A lone histidine, at the start of a helix and among several arginines, marked the binding site on the target, an HTH crp-type domain-containing protein from Cyanophyceae. The starting design was a helical minibinder of 91 residues. All structures and binding effects described here were computed, and none was measured.

Target sequence: MIYLETTTSRVYKRREMLPRRDSFIWKIESGVVRSLTWTEDGQVICSGLWANGDVIGSELTNLRPYEMECLTDVQLTDVPRSQWGDYVDEIIRHSQTKEFLLKISHCRAKDDALRQLLGWLTYRFGEDDRHGRLIGLQLTHQELADLIGSTRVTVTRIINDLEKVGFISRKGRKLLFLAESADQWHYEI

Starting binder sequence: MSAEERLKEALREYLEKGDRASARKVADVVKEYGISEEEFAEAFWRVFREFDPDAEELLRYYFSDAYDYLKDYDVGLDLEKVEEILEREYR

A model of the two together, with the target as the first chain:
């Protein structure tokens, strides 16, 4: 539909890449997007996870390469440059999220990095459950590894260790922070 | 090369790379040869044991990641049934 290309709202399917667009950014109305870059040797780096209320777009970064992949079906609203002043808080939060992820990806102890990431995922995507807090976003262990600069094998072993000691458990295919563990995790710290 | 050998080759690549492209190759083999749930579960388990022989307890996580990719490709498998077979017969 040609005339729909001029609307302020767009829908993308899970696993689609968002196009580059000059002179505007997007507000995410629903769904989850990850931003990606990679090294010359092909190591994937996830530079952010973005969801309802966040702003994204190629105007917010100078990374090259830079891609935005939908992890779910996604609805976006166009935000032209003339309106960016109305989104200063969202733009600041975008920068803060990137700083957090940069910091944890440089932890040498990847078990510590993953614990911090899981705490942040619980804060950002957590849903109440009678046994703790359910992380409402399902990420593969490879996607977790891309966020903390690790490998899928390492992430899988750490997740299994955390489950063995009762720090997390599984509910379906999602991770549940058990109630005692949630009291020990403070993303804001 | 038999259907089983083609499936195991694709699964070895998938377990090594862990990415969408390698999962797509697994899906293509499943569709091409009409791989059954039982055949898939056995091949997955055997290739997993080659990949990480000391960590049978991690099978569920490796299959969960594969499940997430494969569900998008309409492979003609009941992936819930594959998971049940792995949990019941190949723990």

The binder's fourth helix supplied most of the interface, lying against the target's His141, the helix bearing Arg152 and Thr156, and a loop carrying Arg14 and Arg15. Each step made one substitution in the template, meaning the best design up to that point.

## Step 1: Leu58→Tyr

Given Leu58→Tyr, predicted binding stayed about level. Both side chains reached from the fourth helix to the target's Thr156 and Asn160. The binder's Tyr61 gained a hydrogen bond to Asn160, while its Asp52 lost a salt bridge to the target's Arg157. The position apparently had room for a ring but drew no net benefit, and leucine stayed.

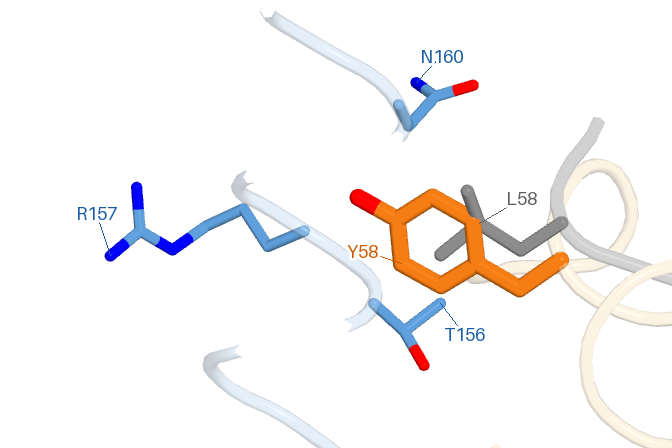
Leu58→Tyr beside the target's Thr156, Arg157 and Asn160, with the old side chain gray, the new one orange and target residues blue. Each close-up shows one of several predicted models, with close polar atoms joined by dashes; a bond that most other predictions lack is treated as absent in the text.

## Step 2: Asp65→Trp

When Asp65→Trp was tried, modelled binding dropped sharply. The aspartate, midway along the fourth helix, had nestled against the target's Thr140 and His141 and hydrogen-bonded to the His141 backbone. The variant could not be placed reliably on the target. A bulky indole probably could neither fit there nor replace that bond.

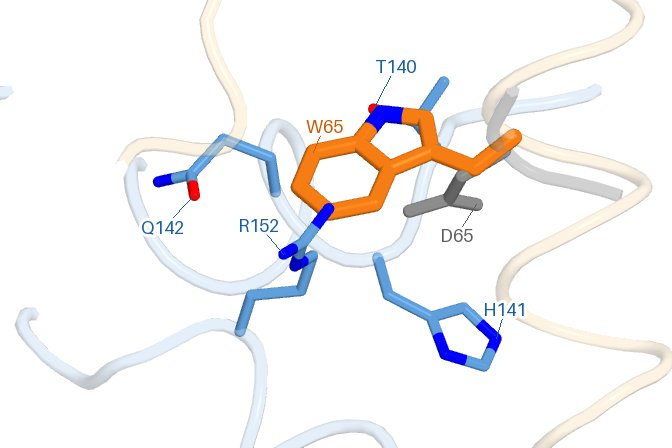
Asp65→Trp, laid onto the earlier design's pose, with the target's Thr140, His141, Gln142 and Arg152.

## Step 3: Asp72→Gln

In the Asp72→Gln variant, the binder's predicted hold was far weaker. Asp72, further along the same helix, had formed salt bridges with the target's Arg14 and Arg15, and no dependable binding arrangement emerged without it. Glutamine can hydrogen-bond but has no charge to offset neighbouring arginines, which likely contributed.

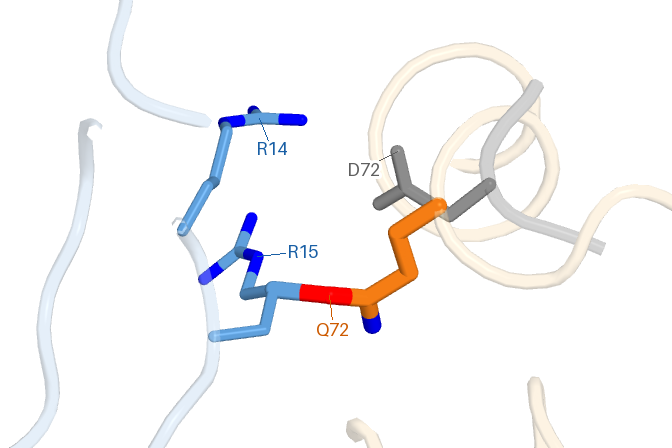
Asp72→Gln with the target's Arg14 and Arg15.

## Step 4: Tyr62→Asn

With Tyr62→Asn, computed binding suffered badly. The tyrosine had rested against the target's Arg152 and Thr156, whereas the variant's position on the target was uncertain. An aromatic ring offers a broad surface to an arginine side chain, and a short amide presumably could not stand in for it.

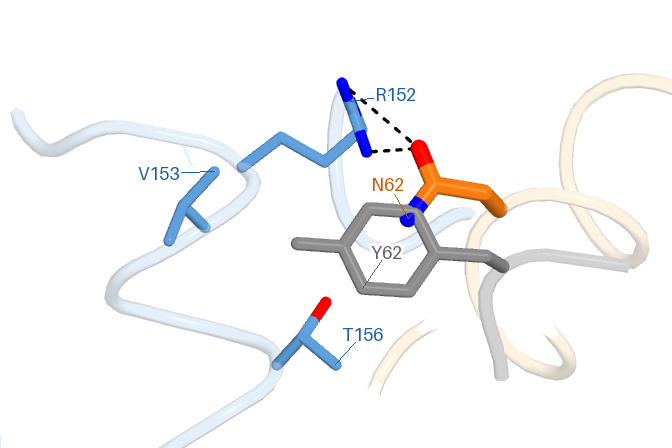
Tyr62→Asn with the target's Arg152, Val153 and Thr156.

## Step 5: Tyr14→Lys

Binding was predicted to fall given Tyr14→Lys. This tyrosine, in the binder's first helix, had only grazed the target's Arg152, yet the variant had no well-defined placement. So light a contact hardly explained the loss. Lysine may have been repelled by the arginine, or the ring may have supported the binder's own fold.

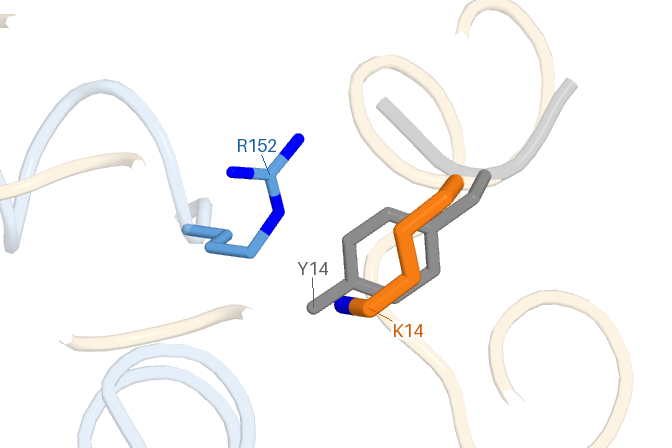
Tyr14→Lys with the target's Arg152.

## Step 6: Asp65→Asn

Asp65→Asn was tried, and binding fell steeply in the model. As with tryptophan, no trustworthy complex replaced the one in which aspartate met the target's Thr140 and His141. Asparagine is nearly the same size as aspartate, so bulk could not account for both results. The common loss was the carboxylate, a group well suited to the exposed backbone amides at the start of a helix.

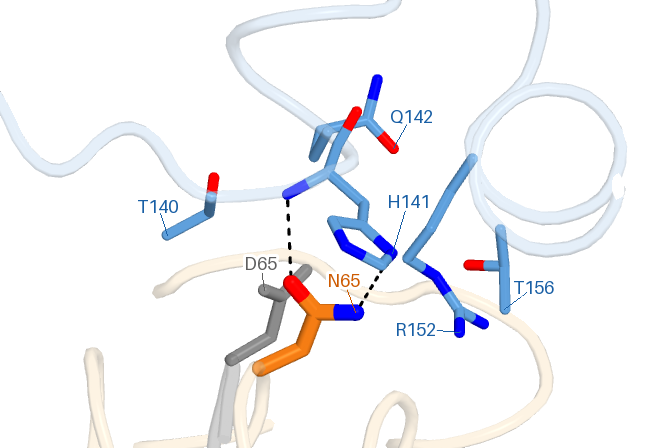
Asp65→Asn with the target's Thr140, His141, Gln142, Arg152 and Thr156.

## Step 7: Asp72→Thr

The Asp72→Thr variant had a weaker predicted grip. Threonine hydrogen-bonded to the target's Arg14 and touched Arg15, but both salt bridges were gone. It did less harm than glutamine, perhaps because it is closer to aspartate in length. Neither neutral residue matched the template, suggesting that the charge mattered.

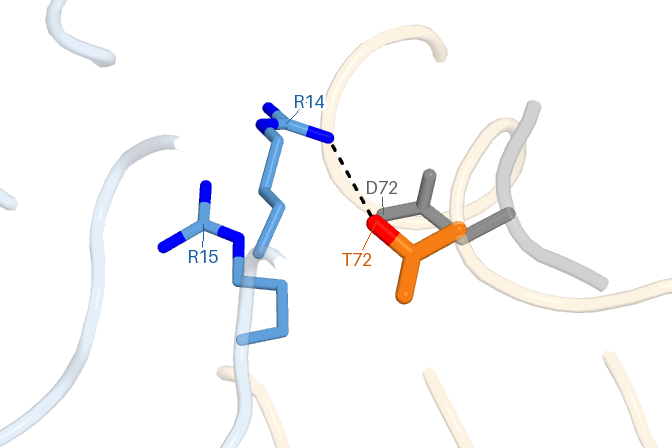
Asp72→Thr with the target's Arg14 and Arg15.

## Step 8: Lys17→Arg

As for Lys17→Arg, computed binding was essentially unaffected. Either residue, in the binder's first helix, merely brushed the target's Gln142. Exchanging one long, positive side chain for another at the rim changed little, and the template kept lysine.

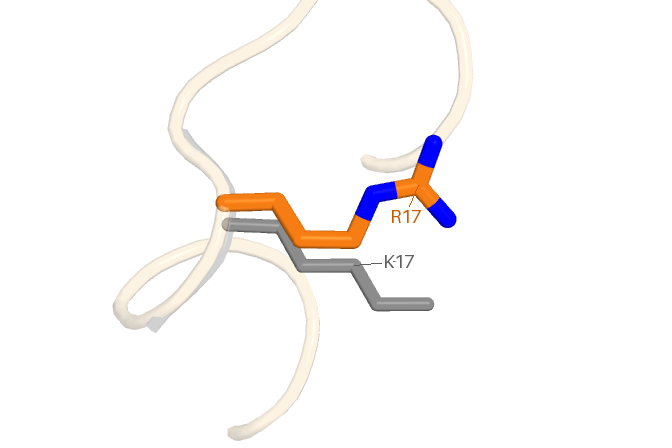
Lys17→Arg, with no target residue close enough to be drawn.

## Step 9: Arg20→Phe

Predicted binding rose with Arg20→Phe. The arginine, in the binder's second helix, had hydrogen-bonded to the backbone of the target's Arg15, but had also pressed one positive charge against another. Phenylalanine gave up the bond while keeping the contact, and the binder's Tyr69 gained a hydrogen bond to the target's Thr140. Relief of the repulsion plausibly outweighed the lost bond. This variant became the template.

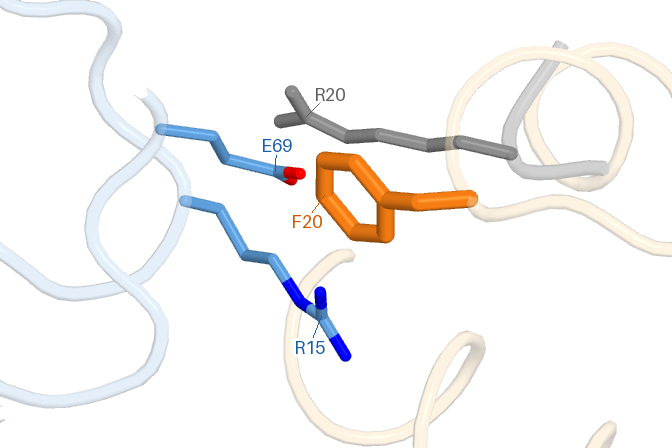
Arg20→Phe with the target's Arg15 and Glu69.

## Step 10: Glu57→Trp

On trying Glu57→Trp, modelled binding dropped. The glutamate, early in the fourth helix, had made a hydrogen bond to the target's Asn160 and a salt bridge to Lys164; tryptophan simply leaned on Asn160. New polar contacts appeared elsewhere, including a salt bridge from the binder's Asp65 to Arg152. However, the binder's Phe51, Tyr61 and Tyr62 lost touch with the target's Val153, Ile159 and Thr156, respectively. The lost charge pair and looser packing seemed to cost more than was gained.

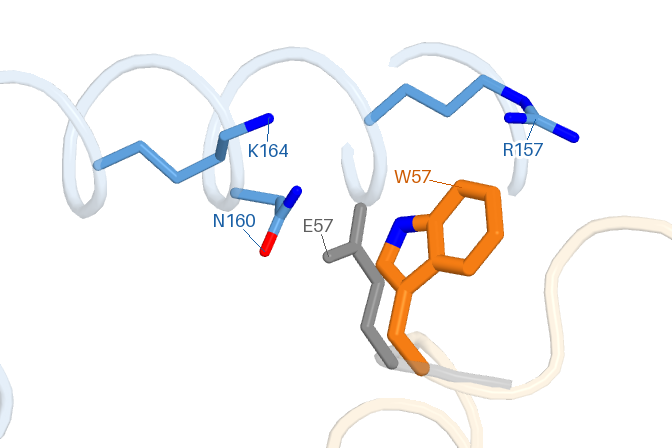
Glu57→Trp with the target's Arg157, Asn160 and Lys164.

## Step 11: Tyr62→Leu

In the Tyr62→Leu variant, the computed hold was much weaker. The ring that had covered the target's Arg152 and Thr156 was gone, and the binder could not be located with any certainty. Since polar asparagine and nonpolar leucine both fared poorly, the position probably needed tyrosine's reach or flat shape, beyond mere hydrophobicity.

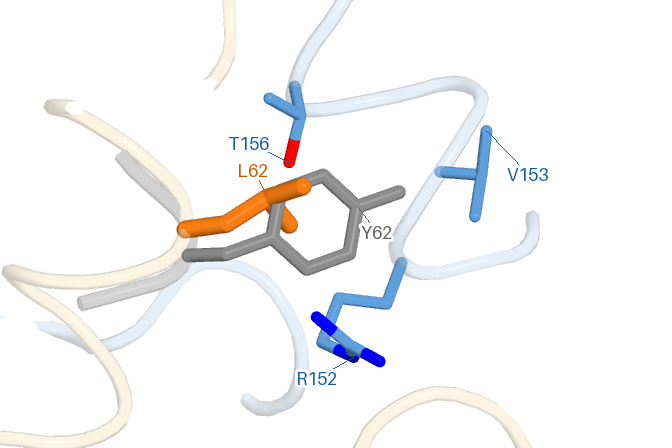
Tyr62→Leu with the target's Arg152, Val153 and Thr156.

## Step 12: Tyr61→Ile

With Tyr61→Ile, predicted binding suffered greatly. Tyr61 had sat at the heart of the interface, against the target's His141, Thr156, Ile159 and Asn160, with a hydrogen bond to Glu163. The variant yielded no reliable complex. Short, branched isoleucine likely could not span that surface.

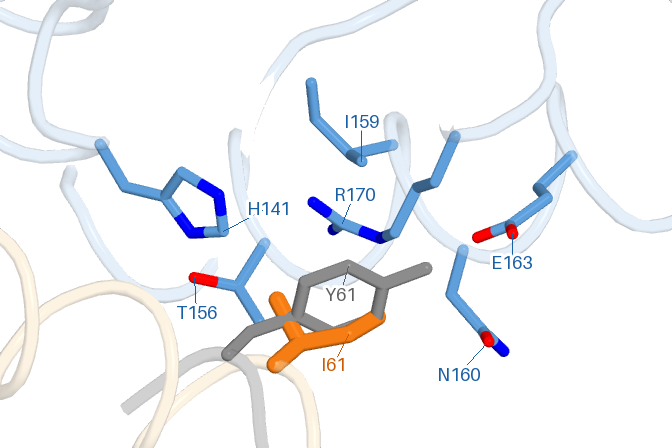
Tyr61→Ile with the target's His141, Thr156, Ile159, Asn160, Glu163 and Arg170.

## Step 13: Tyr61→Phe

Given Tyr61→Phe, computed binding stayed roughly level. Phenylalanine preserved the packing against the target's His141, Thr156, Ile159 and Asn160 and lost the hydrogen bond to Glu163. This separated the two parts of tyrosine: the ring appeared to do the work, and the hydroxyl was dispensable. The template was unchanged.

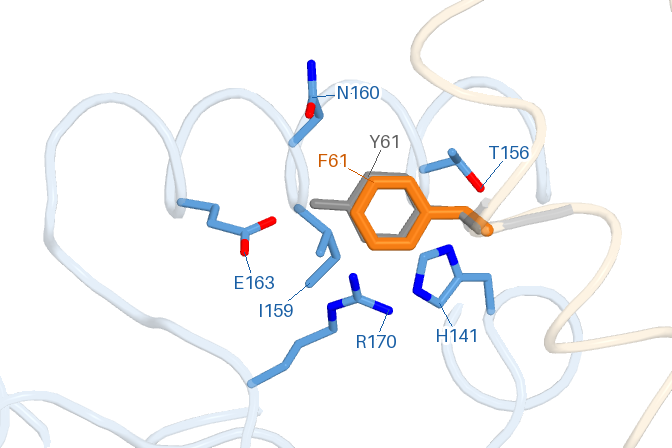
Tyr61→Phe with the target's His141, Thr156, Ile159, Asn160, Glu163 and Arg170.

## Step 14: Tyr61→Trp

Tyr61→Trp was tried, and binding rose in the model. The indole kept tyrosine's packing partners and extended to the target's Arg170 and Leu175, while a hydrogen bond to Asn160 replaced the one to Glu163. The larger ring probably filled the site more completely. Trp61 joined Phe20 in the template.

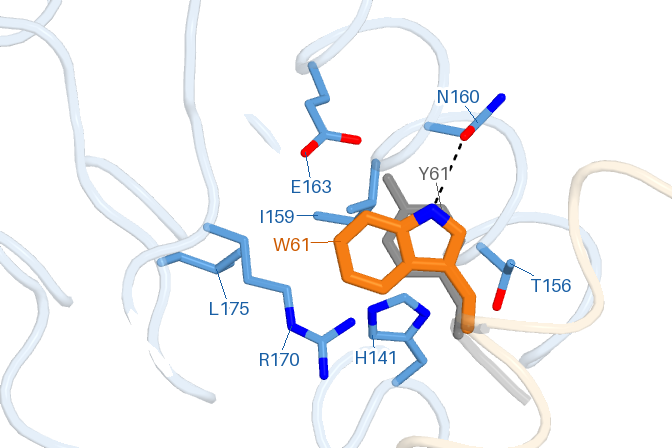
Tyr61→Trp with the target's His141, Thr156, Ile159, Asn160, Glu163, Arg170 and Leu175.

## Step 15: Tyr67→Glu

The Tyr67→Glu variant's predicted hold was far weaker. Tyrosine had lain against the target's Arg173 from the fourth helix; glutamate kept that contact and added a salt bridge. Meanwhile, the binder's Ser64 lost its hydrogen bond to Arg173, Glu83 lost its salt bridge to it, and Asp65 lost a hydrogen bond to the target's Gln142 backbone. The new charge pair may have pulled the arginine from its other partners, disrupting more than it added.

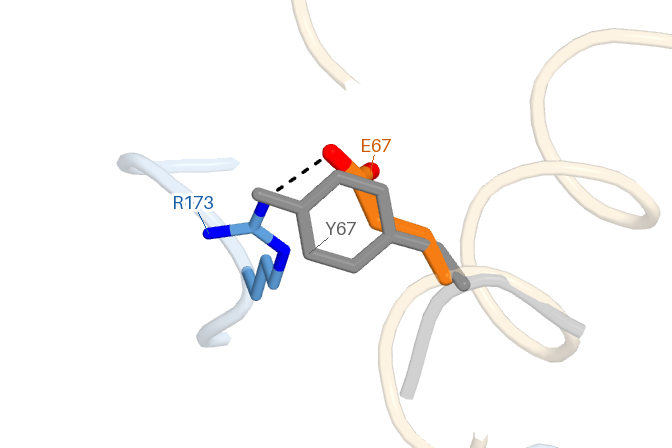
Tyr67→Glu with the target's Arg173.

## Step 16: Trp61→Gln

As for Trp61→Gln, modelled binding suffered severely. Glutamine retained the hydrogen bond to the target's Asn160, but its packing shrank to His141 alone. The binder's Arg60, Ser64 and Asp68 also lost hydrogen bonds to the target. Keeping the bond without the ring was not enough, reinforcing the inference that aromatic packing anchored this position.

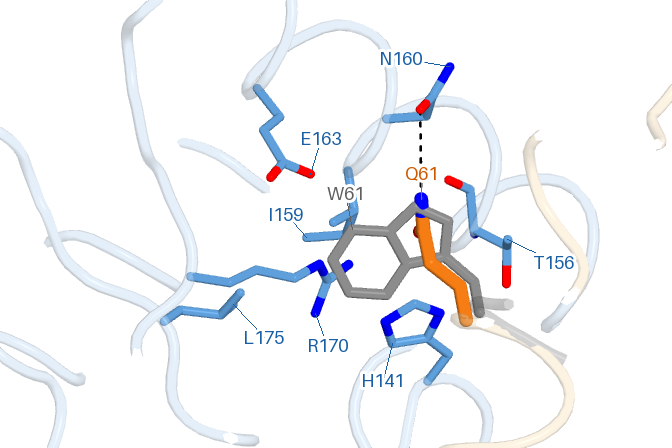
Trp61→Gln with the target's His141, Thr156, Ile159, Asn160, Glu163, Arg170 and Leu175.

## Step 17: Leu58→Thr

Binding was predicted to drop given Leu58→Thr. Threonine still touched the target's Thr156 and Asn160, but the binder's Trp61 no longer packed against Asn160, and Ser64 lost its hydrogen bond to the target's Arg173. Since tyrosine had been tolerated here, threonine may have been too small, or its branched shape too unfavorable in a helix.

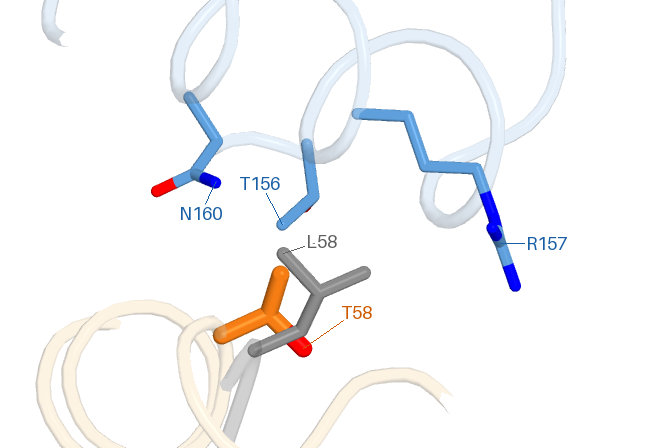
Leu58→Thr with the target's Thr156, Arg157 and Asn160.

## Step 18: Phe51→Trp

When Phe51→Trp was tried, modelled binding rose. Both rings, in the binder's third helix, lay against the target's Val153, and the neighbouring Asp52 lost its salt bridge to the target's Arg157. The contacts alone did not explain the gain, though the indole may have covered the valine more fully. The substitution was kept.

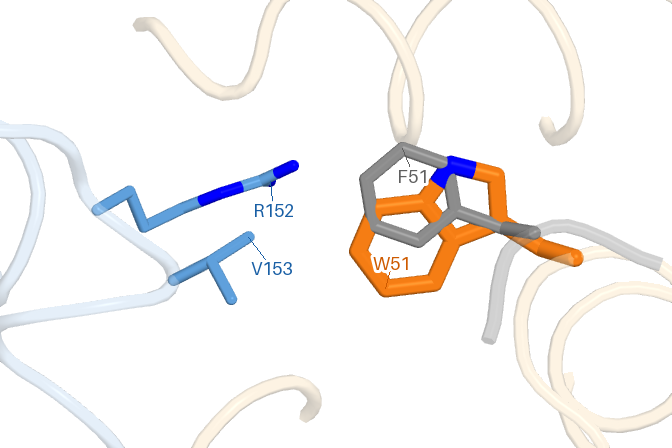
Phe51→Trp with the target's Arg152 and Val153.

## The resulting design

The best design carried Arg20→Phe/Phe51→Trp/Tyr61→Trp. It was predicted to bind far better than the starting design, and its interface was modelled with confidence.

Final binder sequence: MSAEERLKEALREYLEKGDFASARKVADVVKEYGISEEEFAEAFWRVFREWDPDAEELLRWYFSDAYDYLKDYDVGLDLEKVEEILEREYR

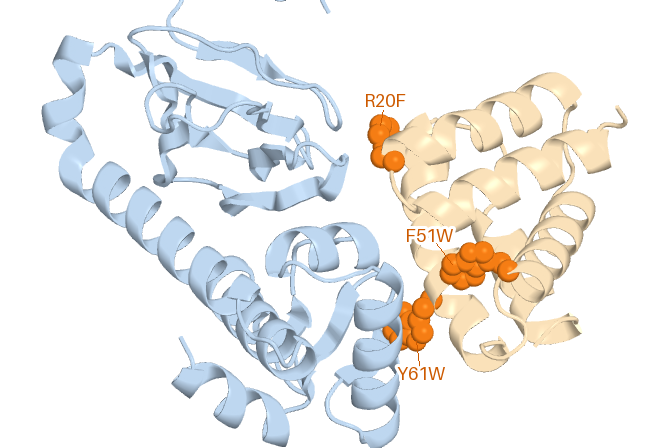
The whole final complex, with the target pale blue, the binder pale orange and the side chains that differ from the start as orange spheres.

## What the target wanted

The predictions favored aromatic packing supported by well-placed acids. Binder position 61 called for a ring, preferably tryptophan, against the target's His141, Thr156, Ile159 and Asn160. Tyrosine was preferred at position 62, on the target's Arg152 and Thr156, and at 67, on Arg173. Position 51 favored tryptophan over Val153, position 20 favored phenylalanine beside Arg15, and position 58 accepted leucine or tyrosine.

The favored acids were the binder's Asp65 at the backbone of the target's His141 and Gln142, Asp72 between Arg14 and Arg15, and Glu57 opposite Lys164. The predictions argued against neutralizing these, replacing the central rings with smaller nonaromatic side chains, or putting positive charge at binder positions 14 and 20, near target arginines. Even on this arginine-rich surface, they did not favor trading the ring of the binder's Tyr67 for another salt bridge.